Target, a bacterial luciferase-like domain-containing protein: MFYYLTEDRRQAEELLVEVVSPTLGRSVELLRERLLIGTPAECAEKLTRLQAAGVQRVFLWPVEDETSQLVRFHEQVLPQLPS

Starting binder, a nanobody numbered sequentially along its chain: EVQLVESGGGLVQAGGSLRLSCAASGFAVKYAPLYWYRQAPGKEREWVAAINPFGRIRYADSVKGRFTISRDNSKNTVYLQMNSLKPEDTAVYYCNVEDYDEDFYPTEYWGQGTQVTVSS

This is the structural model for those sequences.
């Protein structure tokens, strides 16, 4: 599962259009829906839905800025997930 | 139909080398994250190595420096080069792909595995 945490909607959309869609060979519309690219709250909601559907583990890949994104995920996403 | 077929397993002496192959059909390996896992008798399946479409590679600590994952997009195949093999590397090795379809969560596909046995 690919992720990128940002409060900037324009940055999220540019990343999807210019980097993620060309690299994965999938439409922006599909990837916007499926990937964890957006705010921490949006990403936590998607992960909560996956957990409720029975998904127990997810391999996480930051799209860019690996170190800062890993820290943001740990600080801003994990606390919002059900235990 | 997505299919993954592992090959290249066998019996090898400690310190030896093997190259595993995972031939894929039904999708292009360049567009998806690809993984190697292994499962020893009586143990849980464990992650070994990963490569993604952005070219990033990850290894489990137990195999770093000895194993190399690679991908040949023209052959639609993923490889695991295993060097300096140890008896504790004995396991069935599986390749795994994560793909995105029209469903609301990613779909995973697994091969049937190839046996690697390392004798001391």
């Amino acid at each position: 599962m690919f992720y990128y945490l940002t409060e900037d909607r324009r940055q999220a959309e540019e990343l999807l259009v210019e980097v993620v869609s060309p690299t994965l060979g999938r439409s922006v519309e599909l990837l916007r829906e499926r990937l964890l690219i957006g705010t921490p709250a949006e990403c936590a909601e998607k992960l909560t839905r996956l957990q409720a559907a029975g998904v127990q583990r997810v391999f996480l890949w930051p799209v860019e800025d690996e170190t800062s994104q890993l820290v943001r995920f740990h600080e801003q996403v994990l606390p919002q997930l059900p235990s | 139909e997505v299919q993954l077929v592992e090959s290249g397993g066998g019996l090898v002496q400690a310190g030896g080398s093997l190259r595993l192959s995972c031939a894929a059909s039904g999708f292009a390996v360049k567009y998806a994250p690809l993984y190697w896992y292994r499962q020893a008798p009586g143990k849980e399946r464990e992650w070994v190595a990963a490569i993604n479409p952005f070219g990033r590679i990850r290894y489990a600590d137990s195999v770093k420096g000895r194993f190399t994952i690679s991908r040949d997009n023209s052959k639609n195949t993923v490889y695991l080069q295993m060097n300096s093999l140890k008896p504790e590397d004995t396991a069935v090795y599986y390749c795994n792909v994560e793909d995105y379809d029209e469903d609301f969560y990613p779909t995973e596909y697994w091969g049937q595995g190839t046996q690697v046995t390392v004798s001391s």

The target site spans strand residues Met1, Phe2 and Trp61, helical residues including Thr23, Leu24, Arg34 and Leu50, and loop residues including Arg26, Phe59 and Val63. All structures and binding effects here are computed, not measured. Each step makes one change to the parent sequence, the best design so far, and changes are kept only where stated.

## Step 1: R56Y

Arg56 in the binder's CDR2 hydrogen-bonds to the target backbone at Pro62 and Val63. Should we worry about binding with R56Y?

Result: Yes, it is predicted to worsen greatly. Tyrosine packs against target Trp61 and Val63 but keeps only the Val63 hydrogen bond. Arginine's flexibility and charge may better suit this stretch, which has acidic residues nearby.

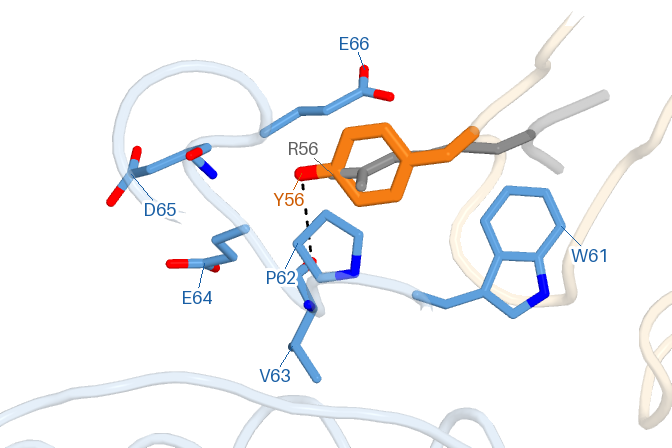
R56Y near target Trp61, Pro62 and Val63, with the old side chain gray, the new one orange and target residues blue. These views use one predicted model apiece and draw its polar contacts as dashes; a bond that most other predictions lack is treated as absent in the text.

## Step 2: N52M

CDR2's Asn52 rests against target Phe2 and Trp61. Does N52M bind more tightly or more loosely?

Result: Far more loosely, by prediction. No reliable bound arrangement emerges, so the longer methionine may not fit beside these rings.

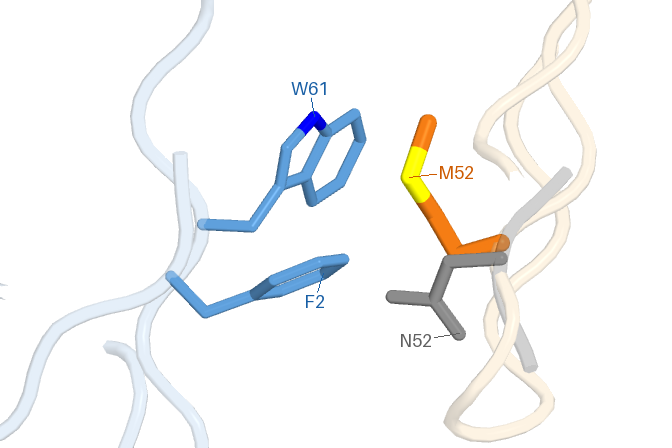
N52M with target Phe2 and Trp61.

## Step 3: Y35D

CDR1's Tyr35 packs against target Phe59 and hydrogen-bonds to target Trp61. How does Y35D alter recognition?

Result: Predicted recognition worsens. Aspartate makes no lasting contact, and its charge is probably costly beside an aromatic surface.

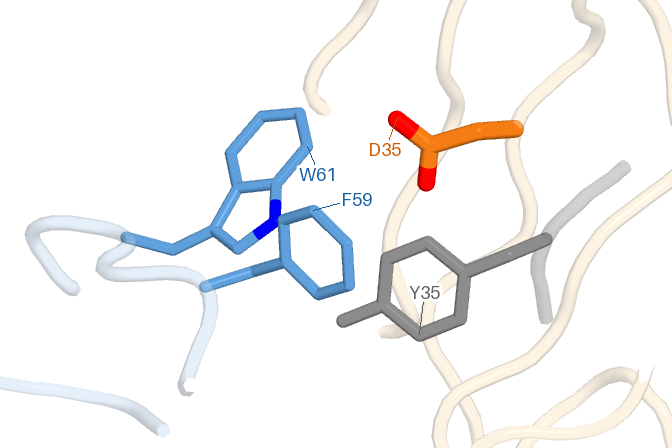
Y35D with target Phe59 and Trp61.

## Step 4: P106I

CDR3's Pro106 touches target Leu50. Is P106I a concern for binding?

Result: No, modelled binding is about the same. Isoleucine contacts target Met1 instead, apparently trading one nonpolar contact for another.

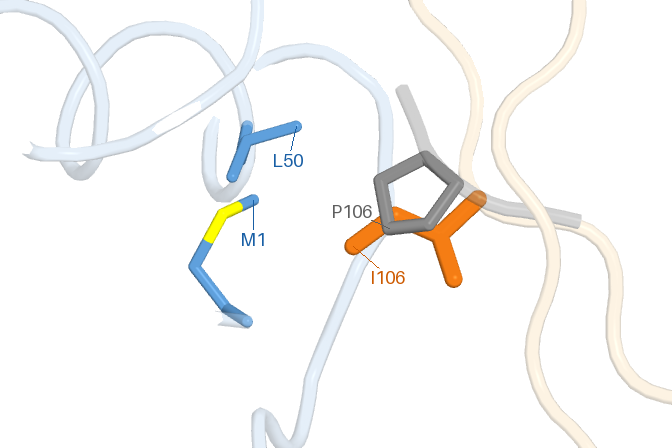
P106I with target Met1 and Leu50.

## Step 5: I57T

CDR2's Ile57 has no stable contact with the target. Does I57T tighten or loosen binding?

Result: It is predicted to loosen it. Threonine makes no stable contact either, while CDR3 rearranges, losing a salt bridge to target Arg26 but gaining packing elsewhere. The local contacts do not explain the decline.

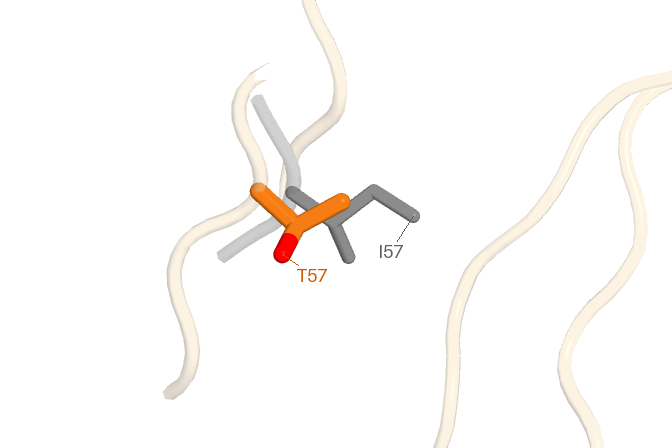
I57T, with no target residue close enough to draw.

## Step 6: R56V

Binder Arg56 still bonds to the backbone of target Pro62 and Val63. What does R56V do to recognition?

Result: Computed recognition worsens, though less than with tyrosine. Valine touches target Trp61 and makes neither hydrogen bond. Both replacements suggest that nonpolar packing cannot substitute for a long, positive side chain here.

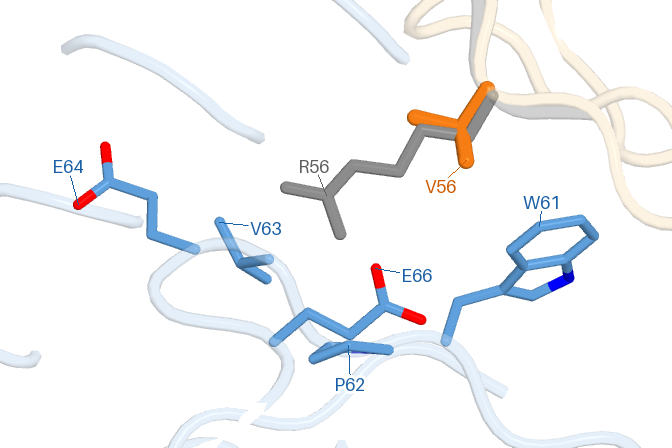
R56V near target Trp61, Pro62 and Val63.

## Step 7: Y35A

Binder Tyr35 contacts target Phe59 and Trp61. Should Y35A worry us?

Result: No, it is predicted to enhance binding, and it joins the parent sequence. Alanine makes no lasting contact, but binder Phe54, Arg56 and Glu98 gain packing on target Leu24, Trp61 and Val58, respectively. Removing the ring may let the surfaces settle together without the charge that aspartate brings.

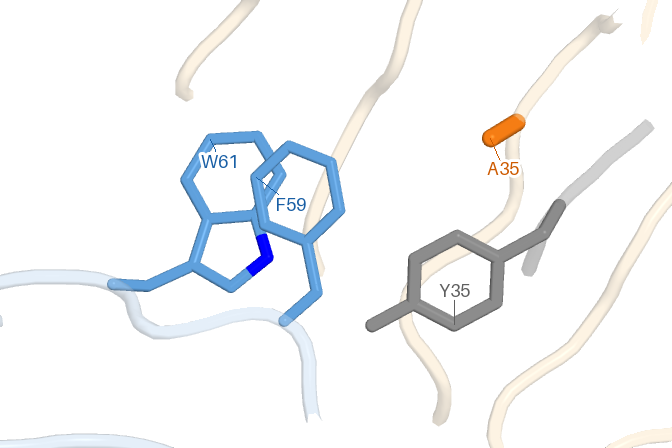
Y35A with target Phe59 and Trp61.

## Step 8: A50K

CDR2's Ala50 now lies against target Phe59 and Trp61. Is binding tighter or looser with A50K?

Result: Looser, in the prediction. Lysine keeps only the Trp61 contact, while binder Pro33 loses target Trp61 and binder Trp47 loses target Phe59. A long, charged side chain probably pushes this aromatic patch away.

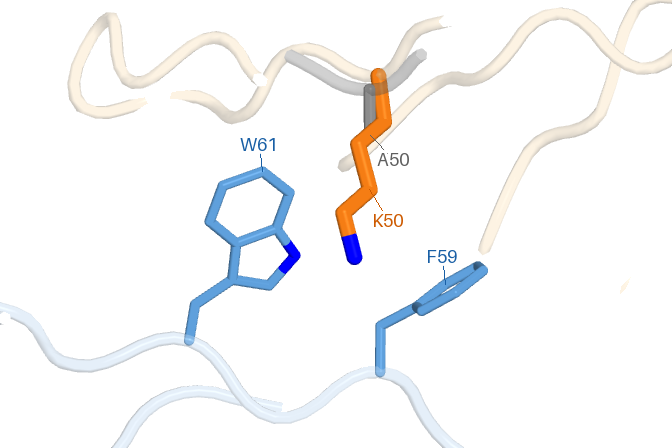
A50K with target Phe59 and Trp61.

## Step 9: Y100L

CDR3's Tyr100 packs against target Met1 and Phe2 and hydrogen-bonds to the Met1 backbone, while its own backbone bonds to target Arg26. How does Y100L affect recognition?

Result: Predicted recognition worsens sharply. Leucine makes only a backbone hydrogen bond to target Arg34, and binder Phe54 loses target Val19 and Leu24. Tyrosine's ring and hydroxyl likely anchor the loop together.

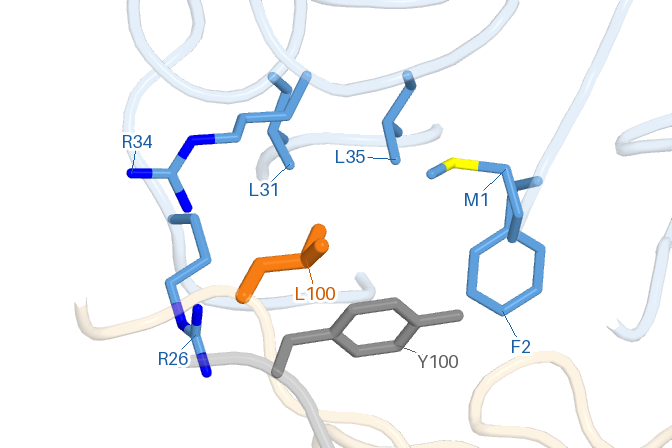
Y100L with target Met1, Phe2, Arg26 and Arg34.

## Step 10: P33L

CDR1's Pro33 touches target Phe2 and Trp61. Is P33L cause for concern?

Result: No, binding is expected to improve, and the parent sequence now carries P33L alongside Y35A. Leucine keeps both contacts and adds target Phe59. Its longer nonpolar side chain seems to fill space among these rings.

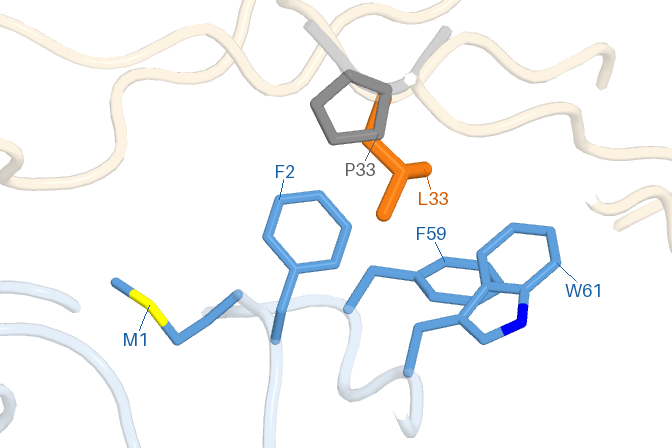
P33L with target Phe2, Phe59 and Trp61.

## Step 11: P106L

Binder Pro106 now packs against target Met1 and Val55. Does P106L bind more tightly or more loosely than the parent sequence?

Result: Much more loosely, as modelled. Leucine finds no stable contact, and binder Glu98, Tyr100 and Asp101 also lose interactions. Isoleucine was tolerated in an earlier parent, so the cause may be leucine's shape or CDR3's altered seating.

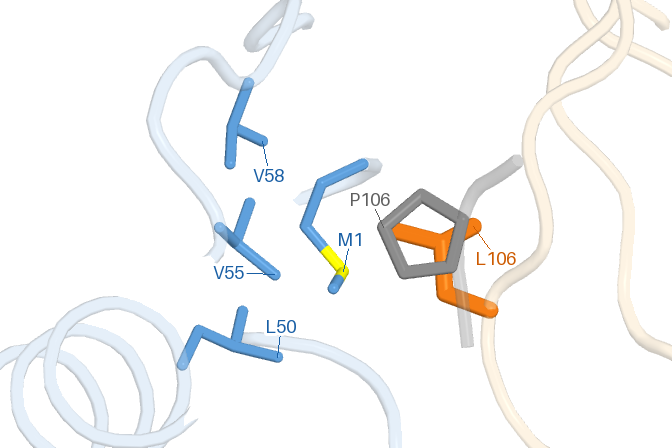
P106L near target Met1, Leu50 and Val55.

## Step 12: I57L

Binder Ile57 now just grazes target Trp61. How does I57L alter recognition?

Result: Predicted recognition is essentially unchanged. Leucine makes the same marginal contact. Given the threonine outcome, a sizeable nonpolar residue may matter here, perhaps for the binder's own structure.

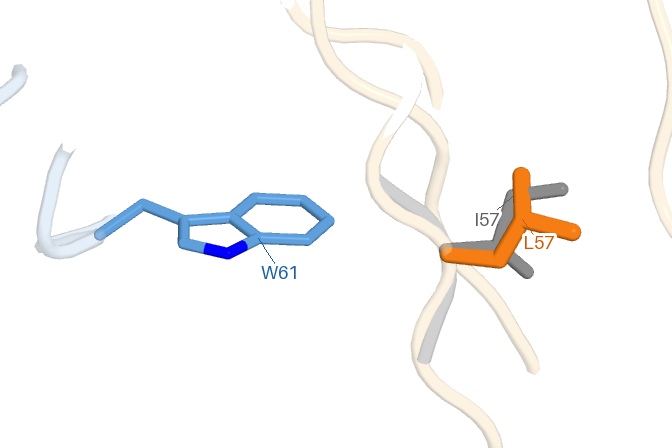
I57L with target Trp61.

## Step 13: D101E

CDR3's Asp101 hydrogen-bonds through its backbone to target Arg26. Need we worry about D101E?

Result: Yes, predicted binding falls steeply. Glutamate keeps both the bond and the charge, although binder Tyr31 loses target Thr23. The contacts do little to explain so large an effect.

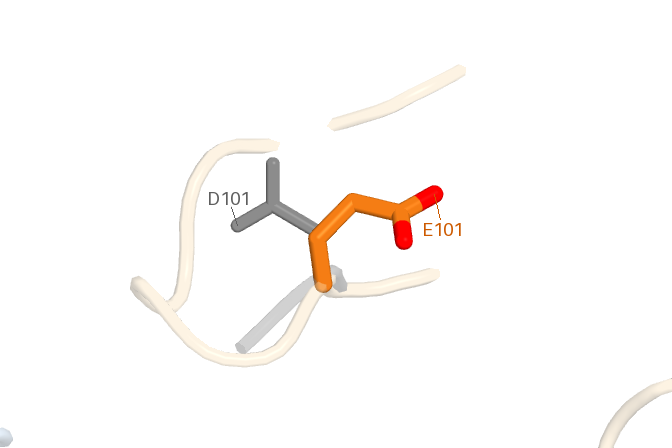
D101E, with no target residue near enough to show.

## Step 14: F104Y

CDR3's Phe104 nestles among target Met1, Leu24, Arg26, Leu30, Leu31, Arg34 and Leu35. Does F104Y strengthen or weaken binding?

Result: It is predicted to weaken it greatly. All that packing gives way to a backbone hydrogen bond with target Arg34. The leucine-rich pocket probably offers neither room nor a partner for the added hydroxyl.

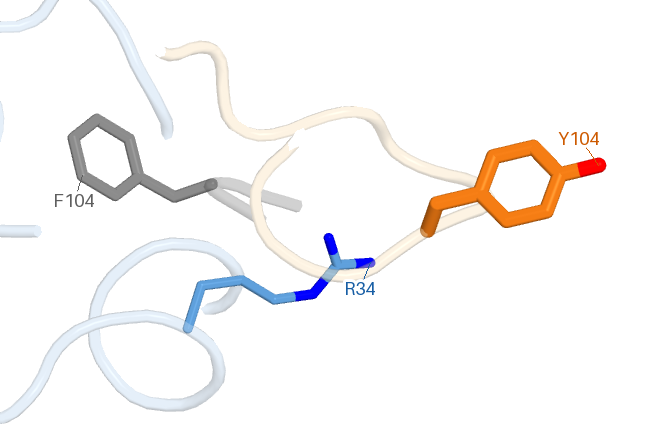
F104Y near target Arg34, with the old binder laid onto the new pose.

## Step 15: N52K

Binder Asn52 still sits against target Phe2 and Trp61. What happens to recognition with N52K?

Result: It becomes far worse in the prediction, with no dependable placement of the binder. Lysine and methionine differ in charge but are both long, which points to limited space.

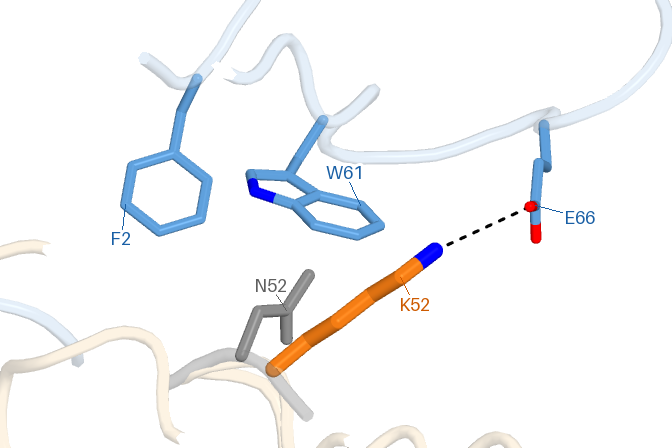
N52K near target Phe2, Trp61 and Glu66.

## Step 16: Y31P

CDR1's Tyr31 lies against target Thr23 and Leu24. Should we be concerned about Y31P?

Result: Yes, binding is expected to be much weaker. Proline only brushes target Leu24. It lacks the ring's reach across this helix and may also distort CDR1.

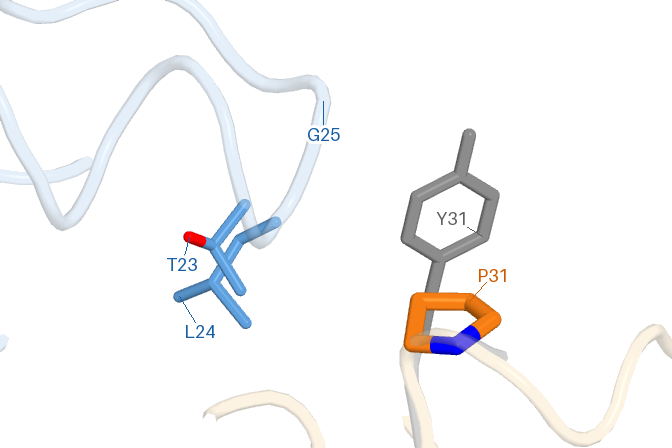
Y31P with target Thr23, Leu24 and Gly25.

## Step 17: N96P

Asn96, at the base of CDR3, makes glancing contact with target Arg57. Is the N96P variant a tighter or looser binder?

Result: Looser, by prediction. Proline has no stable target contact. So little is lost directly that a disturbed binder backbone is the likelier cause.

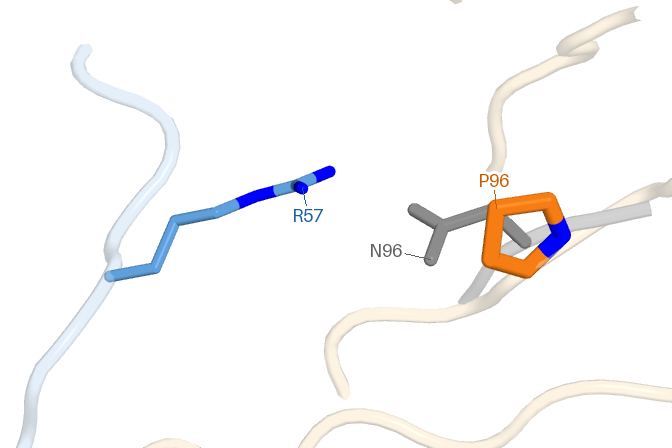
N96P with target Arg57.

## Step 18: Y105E

CDR3's Tyr105 packs against target Arg34 and Leu50. How does Y105E change recognition?

Result: Modelled recognition worsens greatly. Glutamate forms a salt bridge with target Arg34 but gives up the packing, and binder Leu33, Tyr37 and Trp47 also lose contacts. An exposed charge pair apparently cannot replace the ring's broad surface.

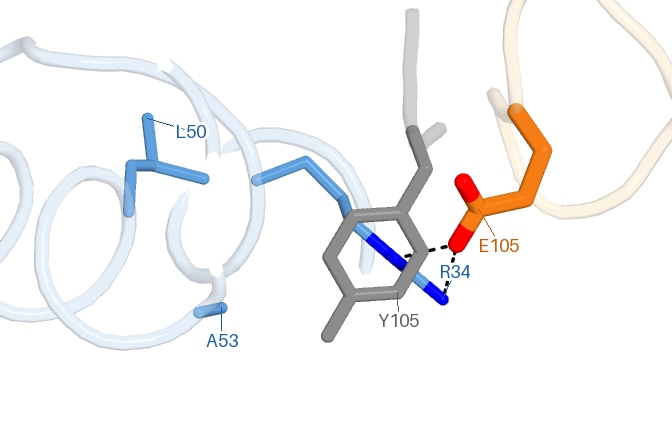
Y105E with target Arg34, Leu50 and Ala53.

## What the predictions favor

The best design carries Y35A and P33L and is predicted to bind better than the start, with a confidently modelled interface.

Final sequence: EVQLVESGGGLVQAGGSLRLSCAASGFAVKYALLAWYRQAPGKEREWVAAINPFGRIRYADSVKGRFTISRDNSKNTVYLQMNSLKPEDTAVYYCNVEDYDEDFYPTEYWGQGTQVTVSS

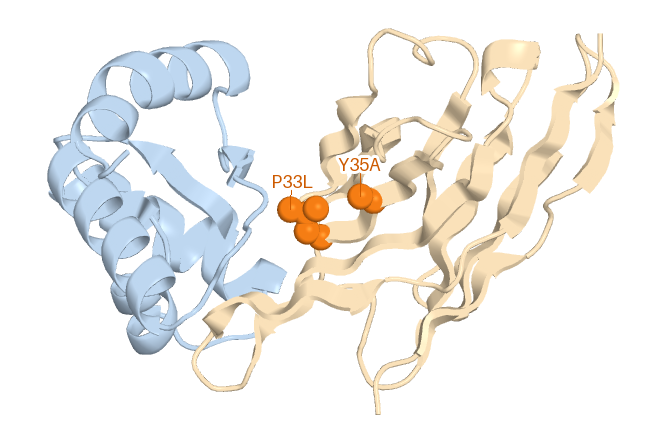
The final complex, with the target pale blue, the binder pale orange and the changed side chains as orange spheres.

Against the target's aromatic patch of Phe2, Phe59 and Trp61, the predictions favor leucine at binder position 33, alanine at 35 and 50, and compact asparagine at 52, with arginine nearby at 56. Binder Tyr31 and Phe54 cover the target helix around Thr23 and Leu24, though Phe54 was never varied.

In CDR3, they favor Tyr100 against target Met1 and Phe2, Phe104 in the leucine-rich pocket, and Tyr105 across target Arg34 and Leu50. The binder's Asn96, Asp101 and Pro106 are best retained, as is a sizeable nonpolar residue at 57.

The changes to avoid, on these predictions, are added charge beside the aromatic patch, long side chains at binder position 52, a hydroxyl at 104, proline at 31 or 96, and the exchange of CDR3's aromatic packing for a salt bridge.